The DUF4325 domain-containing protein offered a site of mixed chemistry: strands bearing charged, hydroxyl and nonpolar side chains close together, next to helices with aromatic and aliphatic surface. A binder had to cover the nonpolar parts while giving the polar groups partners to replace water. Structures and outcomes alike were computed, not measured.

Target sequence: MSYTIDLELYRTKGAKIFTGRDRGREVRIACKIDSVAEQYDKIDIIIPSDLFSINPSFFEELFINVVKKYKEDKFYEKFNFMNKGEYPYEKPLKEAIKRILRENTALD

Starting nanobody: QVQLQESGGGLVQPGGSLRLSCAASGSDFSNNPFGWYRQPPGKQREWVATIATTGLTEYADSVKGRFAISRDNAKNTVYLQMNDLKPEDTAVYYCNAGVGIRQSWGQGTQVTVSS

Structure prediction before any mutation:
């Protein structure tokens, strides 16, 4: 079973940046990523065109619960990314994942 | 690891049609999204179309209504049907797959639209 989360639906029209912990949290709740990850085996994340930046703190808050729950290897098995643009999202995403896992406790 | 190989490019007259194929190997094909990109002569590569794992499709404005992306999970192949071709569609066309956080690319196939 598969599901698609298109981040275009969650940016302010005309905005070229995804940034901020508050925004990451808002998008996490709005797209229901935590419950979607429990219901579906494969989730596509679509990165919009025209982006200049996606801040690591945005990704951190968006993915915090799923990365804590599934850890790095299972997260990469469940989530695929498609980039409609040229912004190199992989670096801030990897940074966000490292931050989440570095702060993870043994009882998570 | 996924390997992608495009085919079906060539020389076509304006207004003509062409169908590109992208054969995928080494992947769980039905569980990956795919896309087509193109690089016109002397320009940056640009997104053309995406087909999600769910089968949902999206298109760049410049090709909407003329191009159609599809997939055949039984053949592990993604297609790009290109209709009403114009000289500005001349480019090297690349297939792309999303595998986790990584993007895998094919080698490209040349499409030339010229009278």
């Amino acid at each position: 079973m598969s599901y698609t989360i298109d981040l275009e639906l969650y940016r302010t029209k005309g905005a070229k940046i995804f940034t901020g912990r508050d925004r990451g949290r808002e998008v996490r709740i709005a797209c229901k990523i935590d419950s979607v990850a429990e219901q579906y085996d494969k989730i596509d994340i679509i990165i919009p065109s025209d982006l200049f930046s996606i801040n690591p703190s945005f990704f951190e808050e968006l993915f915090i619960n799923v990365v804590k729950k599934y850890k790095e290897d299972k997260f990469y098995e469940k989530f695929n990314f498609m980039n409609k643009g040229e912004y190199p999202y992989e670096k801030p995403l990897k940074e966000a994942i490292k931050r989440i896992l570095r702060e993870n406790t043994a009882l998570d | 690891q996924v390997q992608l190989q495009e085919s079906g490019g060539g020389l076509v007259q304006p207004g003509g049609s062409l169908r590109l194929s992208c054969a995928a190997s080494g992947s769980d094909f039905s569980n990956n999204p795919f896309g087509w990109y193109r690089q016109p002569p002397g320009k940056q590569r640009e997104w053309v179309a995406t087909i999600a794992t769910t089968g949902l499709t999206e298109y760049a404005d410049s090709v909407k209504g003329r191009f159609a992306i599809s997939r055949d999970n039984a053949k592990n192949t993604v297609y790009l049907q290109m209709n009403d071709l114009k000289p500005e569609d001349t480019a090297v066309y690349y297939c792309n797959a999303g595998v986790g956080i990584r993007q895998s690319w094919g080698q490209g196939t040349q499409v030339t639209v010229s009278s």

Numbering is sequential along each chain and follows no antibody scheme. At the start, binder P33 and T50 lay against target M82, T53 and T54 in CDR2 hydrogen-bonded to target D44 and T4 respectively, and G100 in CDR3 paired its backbone with that of target F81. Each design was made from the best one so far, called the template.

## Design 1: T54S, G98A, G100A

For the T54S, G98A and G100A variant, the predicted affinity improved. Binder S54 kept the hydrogen bond to target T4 and traded packing against target S2 and Y3 for a backbone hydrogen bond to S2, while binder L56 settled against T4. In CDR3, A98 rested on target M82, which glycine had only grazed, and A100 reached target Y76 while keeping its backbone bonds to target N80 and F81.

The added methyl groups probably filled small gaps, although this design could not apportion the credit. It became the template.

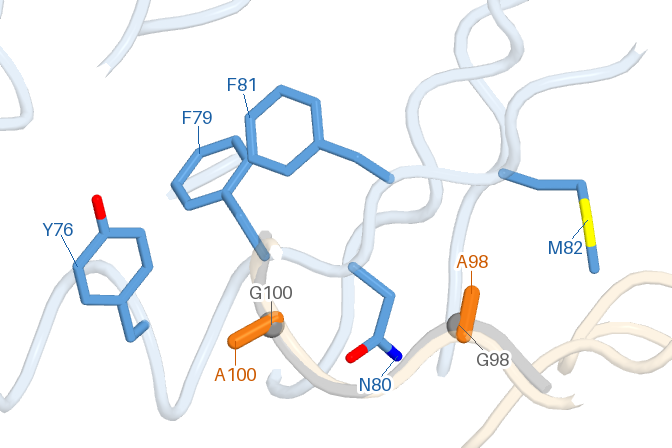
Binder G100A and G98A near target Y76, N80, F81 and M82, with old side chains gray, new ones orange and target residues blue. Dashes in these pictures mark polar contacts in a single prediction; the text counts only contacts that most of the models share.

## Design 2: S54M, N96H, I101V

Were S54M, N96H and I101V adopted, the target would be expected to be held far more weakly. No reliable bound structure emerged. Methionine removed the hydroxyl that suited target T4, histidine added bulk near target M82, and valine shortened a side chain lying against target Y76, Y89, E90, L93 and K94. Any of these could have been responsible.

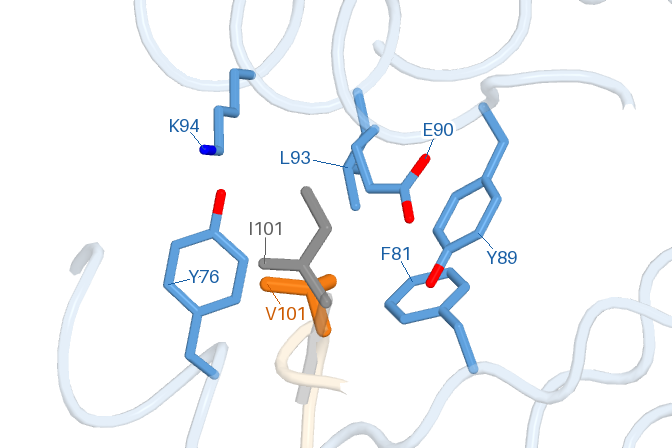
Binder I101V among target Y76, F81, Y89, E90, L93 and K94.

## Design 3: G35S

With G35S, predicted binding weakened. Glycine and serine at this CDR1 position both merely brushed target M82, so the contacts did not explain the loss. Perhaps even a small polar side chain was unwelcome beside the methionine. The template kept its glycine.

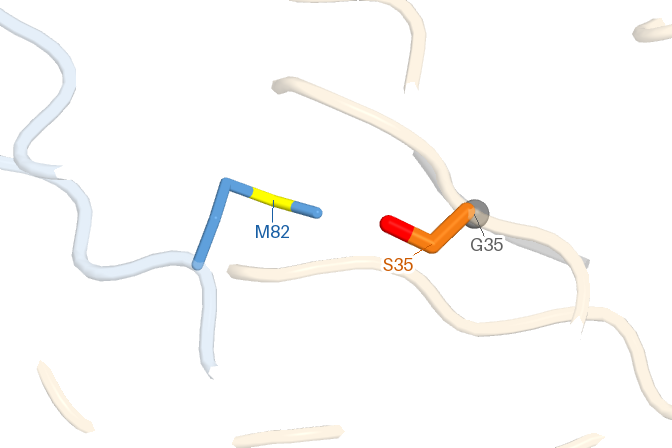
Binder G35S beside target M82.

## Design 4: A100V

After A100V, modelled binding moved sharply downward from the template, and the nanobody could not be placed with confidence. Alanine had touched target Y76 while its backbone bonded to target N80 and F81. Such pairing holds two chains close together, and there was probably no room for a branched side chain.

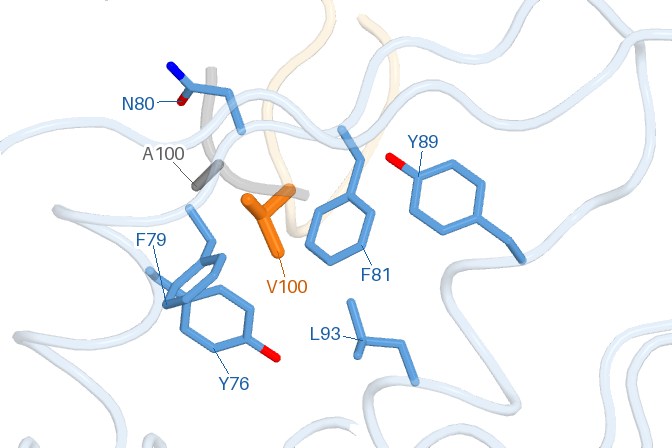
Binder A100V near target Y76, F79, N80 and F81.

## Design 5: T50W

For the T50W variant, the computed affinity declined steeply. Tryptophan in CDR2 lay against target M82 just as threonine had, so the contacts gave no clear cause. The large indole found no new partner and may have been hard to accommodate. Threonine stayed.

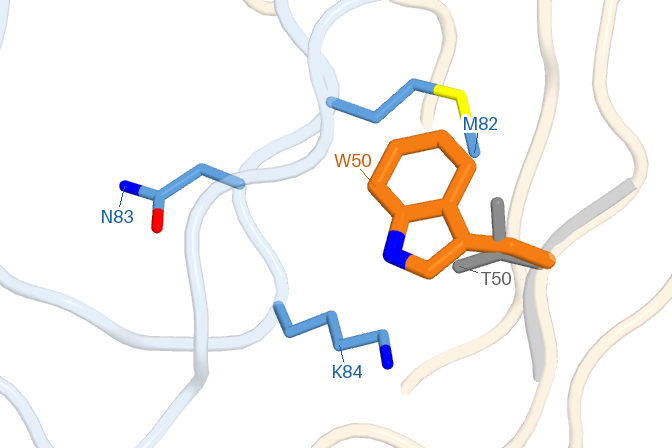
Binder T50W beside target M82, N83 and K84.

## Design 6: P33V

With P33V adopted, the target was predicted to be held more tightly. Valine in CDR1 met the same target residues as proline: D44, N80 and M82. The differences lay elsewhere. Binder A52 came against target D44, T53 exchanged packing on target S2 for hydrogen bonds to it, and I101 lost its backbone bond to target Y89. Removing the rigid proline ring may have let neighbouring CDR2 seat better. This design became the template.

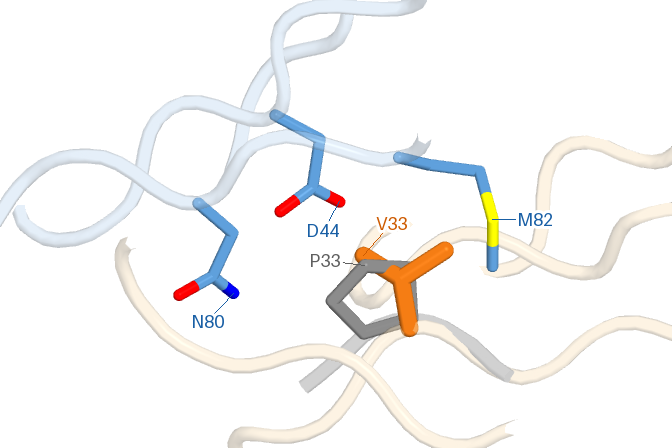
Binder P33V with target D44, N80 and M82.

## Design 7: V33I, A52R, T53L

With V33I, A52R and T53L, predicted binding weakened greatly, leaving no trustworthy pose. All three binder positions had rested against target D44, and all grew larger. Arginine might seem a natural partner for aspartate, but crowding, or loss of the T53 hydroxyl that bonded to target S2 and D44, plausibly outweighed any attraction.

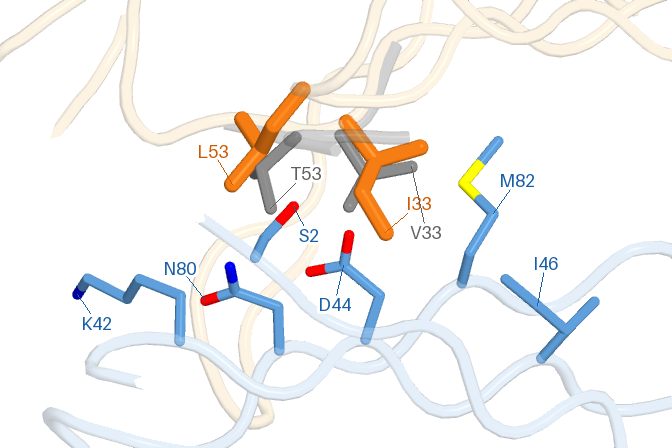
Binder T53L and V33I near target S2, D44, N80 and M82.

## Design 8: A98G

In the model, A98G moved binding far below that of the template. Glycine scarcely reached target M82, and binder V33, T50 and A52 lost their packing on target N80, M82 and D44 respectively. Gains elsewhere, including binder Y37 against M82, did not compensate. This reversal isolated one substitution from design 1 and suggested that the alanine methyl helped seat the surrounding interface.

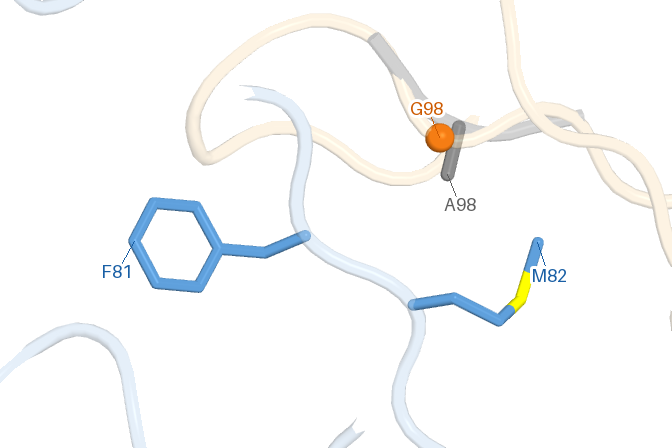
Binder A98G beside target F81 and M82.

## Design 9: T53V

For the T53V variant, the predicted affinity fell heavily, and no dependable complex was found. Valine has nearly the shape of threonine, with a methyl in place of the hydroxyl. The comparison therefore pointed to the side-chain hydrogen bonds with target S2 and D44, since a covered carboxylate needs a donor that valine cannot supply.

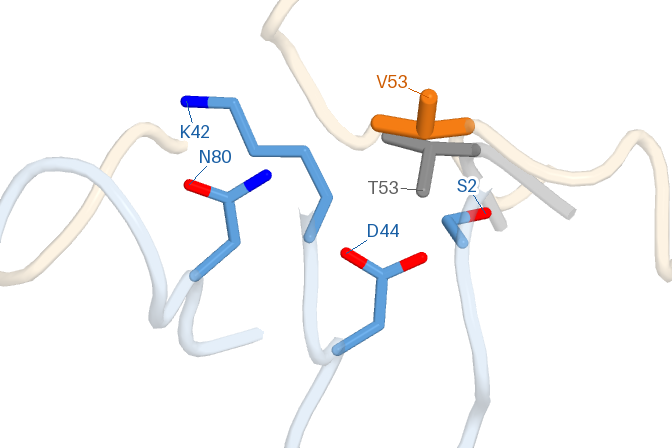
Binder T53V near target S2, K42, D44 and N80.

## Design 10: R102K

Were R102K adopted, the target would be held about equally tightly, according to the prediction. Neither arginine nor lysine at this CDR3 position made a lasting contact with the target, and the positive charge was conserved. The template was left unchanged.

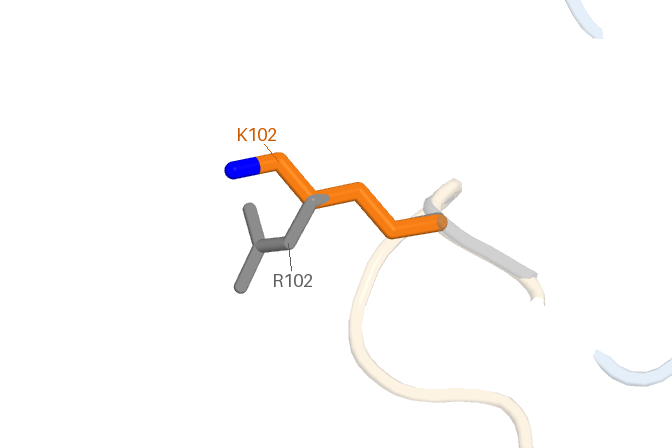
Binder R102K, with no target residue close enough to be drawn.

## Design 11: E58N, N96T, A98F

With E58N, N96T and A98F, computed binding weakened greatly. Asparagine removed a negative charge near target D6 but gave up the salt bridge to target K84. Binder T96 lost even a light touch on target M82, while F98 reached target F81 as well as M82. In CDR2, A52 left target D44 and T53 lost its backbone bond to target S2. Either the missing salt bridge or displacement by the large ring could have contributed.

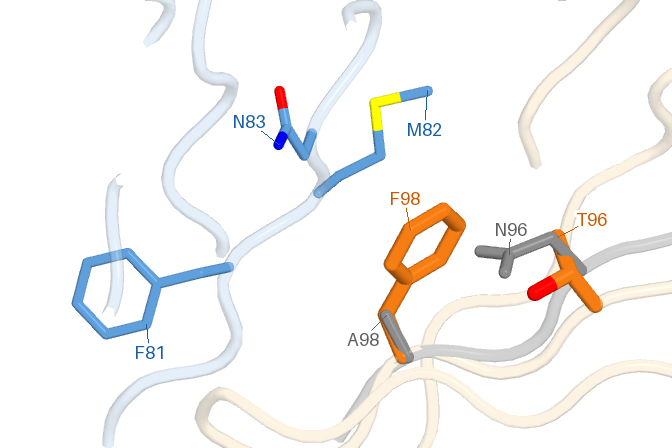
Binder A98F and N96T near target F81, M82 and N83.

## Design 12: N32Y, T50I, R102K

After N32Y, T50I and R102K, modelled binding moved upward. Isoleucine kept threonine's contact with target M82 and extended to target I46, a good chemical match for two nonpolar side chains, although binder V33 slipped off target N80. Binder positions 32 and 102 had no persistent target contact before or after. Since R102K alone had been neutral, T50I was the likeliest cause, but an indirect effect of N32Y could not be excluded. All three entered the template.

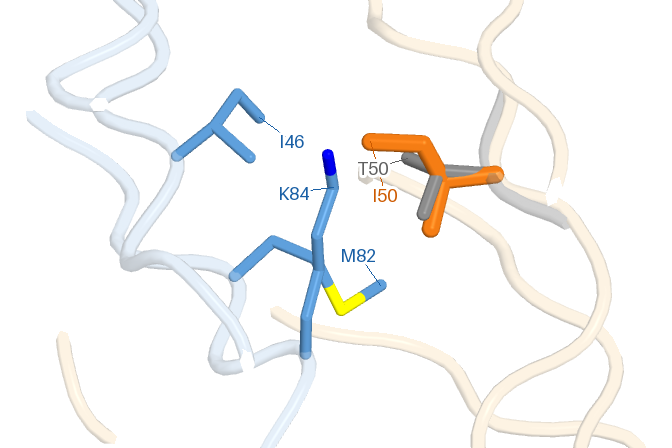
Binder T50I with target I46, M82 and K84.

## Design 13: T53A

For the T53A variant, the expected affinity declined sharply. Alanine retained the backbone hydrogen bond to target D44 but lost the side-chain bond and packing there, along with the bonds to target S2. A smaller side chain had now failed as well as one of matching shape, which strengthened the case for the hydroxyl.

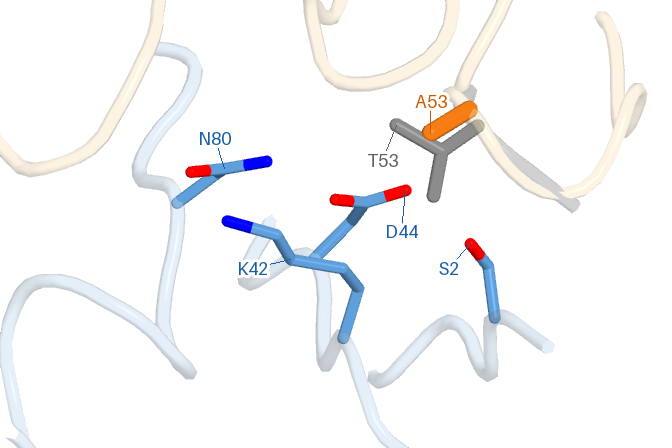
Binder T53A near target S2, K42, D44 and N80.

## Design 14: G35D

Had G35D been adopted, the predicted hold on the target would have been far weaker. The variant had no convincing bound arrangement. Aspartate would have put bulk and charge beside nonpolar target M82, and together with the milder loss for serine, this suggested a tight space best left to glycine.

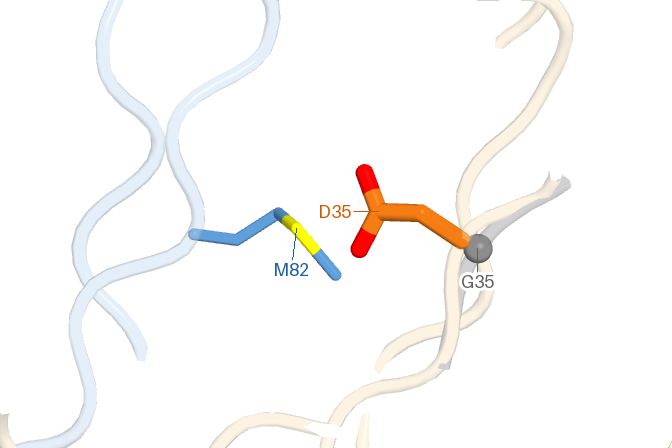
Binder G35D beside target M82, with the variant laid onto the earlier design's pose.

## Design 15: F34W, L56H, N96F

With F34W, L56H and N96F, predicted binding weakened severely. Binder W34 lost phenylalanine's glancing contact with target M82, and H56 lay on target T4 as leucine had. Binder F96 gained packing on M82 while A98 lost it. The new ring may have displaced a more useful contact, though the three effects were not separated.

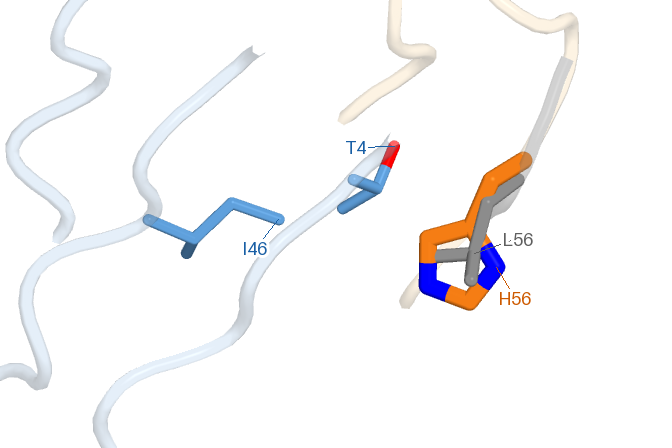
Binder L56H near target T4 and I46.

## Design 16: G35P, T53N, A100H

In the model, G35P, T53N and A100H sent binding far downward, and the pose became uncertain. Proline restricted a formerly glycine backbone, asparagine changed the polar group facing target S2 and D44, and histidine put a ring where a methyl had met target Y76. Each position had already proved sensitive alone, so none could be singled out.

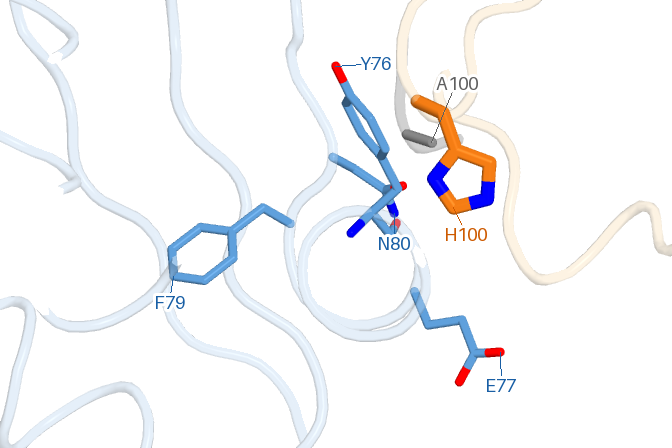
Binder A100H near target Y76, E77, F79 and N80.

## Design 17: L56S, N96F, A100L

For the L56S, N96F and A100L variant, the computed affinity dropped steeply, with no reliable structure to inspect. Serine shortened the side chain covering target T4, and phenylalanine again added bulk near target M82. Leucine may have obstructed backbone pairing with target F81, as was inferred for valine at the same position.

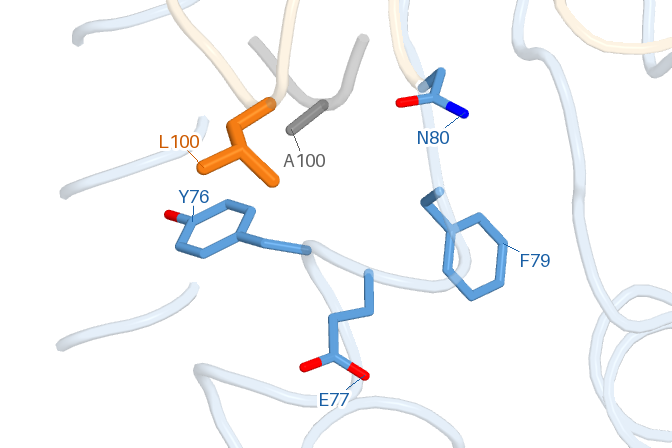
Binder A100L near target Y76, E77, F79 and N80.

## Design 18: F34D, I50F, V99L

Were F34D, I50F and V99L adopted, the target would be expected to be held much more weakly. No binding geometry could be assigned with confidence. Binder F34 and V99 had hardly touched the target, whereas I50 had fitted against target I46 and M82. An aromatic ring at binder position 50 may have been too large, like tryptophan earlier, or aspartate at 34 may have disturbed the nanobody's own core.

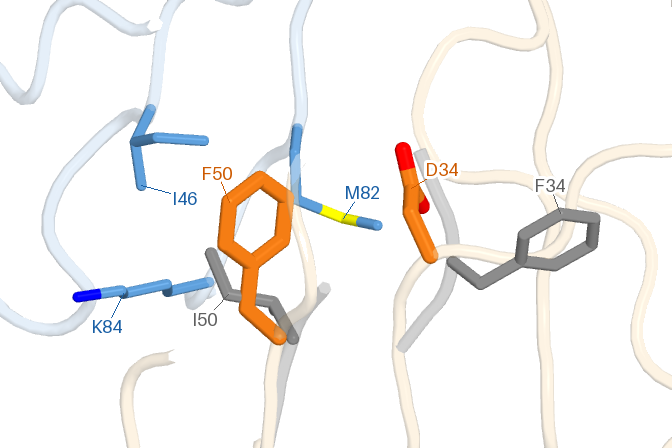
Binder I50F and F34D near target I46, M82 and K84, with the variant laid onto the earlier design's pose.

## What the target wanted

Design 12 was the best overall and was predicted to bind far better than the start, with a confidently modelled interface. It carried N32Y, P33V, T50I, T54S, G98A, G100A and R102K.

Final nanobody: QVQLQESGGGLVQPGGSLRLSCAASGSDFSNYVFGWYRQPPGKQREWVAIIATSGLTEYADSVKGRFAISRDNAKNTVYLQMNDLKPEDTAVYYCNAAVAIKQSWGQGTQVTVSS

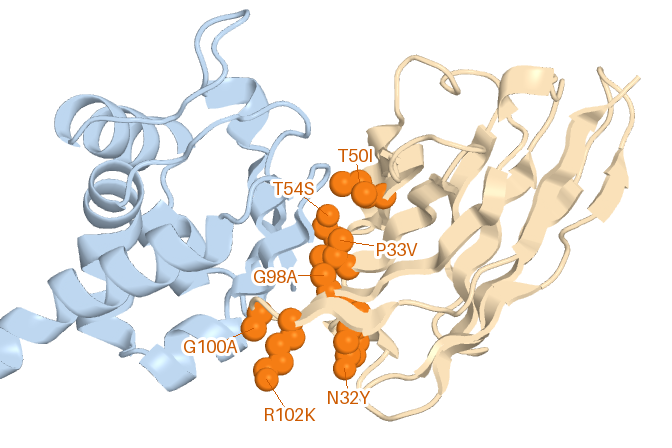
The whole final complex, with the target pale blue, the binder pale orange and side chains that differ from the start as orange spheres.

The predictions favored modest nonpolar side chains around target M82: valine at binder position 33, alanine at 98 and probably isoleucine at 50, with glycine kept at 35. Facing target S2, T4 and D44, they favored hydroxyl groups, above all binder T53, with S54 alongside. In CDR3 they favored a small residue at 100, whose backbone bonded to target N80 and F81, beside I101 lying against the target's helices. Binder N31 against target K42, L56 on target T4, and Y37, W47 and E58 around target K84 completed the interface, though none was tested alone.

The predictions disfavored removing the hydroxyl at binder position 53 or the methyl at 98, adding a side chain at 35, going beyond alanine at 100, and placing an aromatic ring at 50. Rings at 96 and 98 appeared only in combinations, all of which fared poorly. Overall, small additions that preserved the hydrogen bonds to the target's strands served better than bulky ones.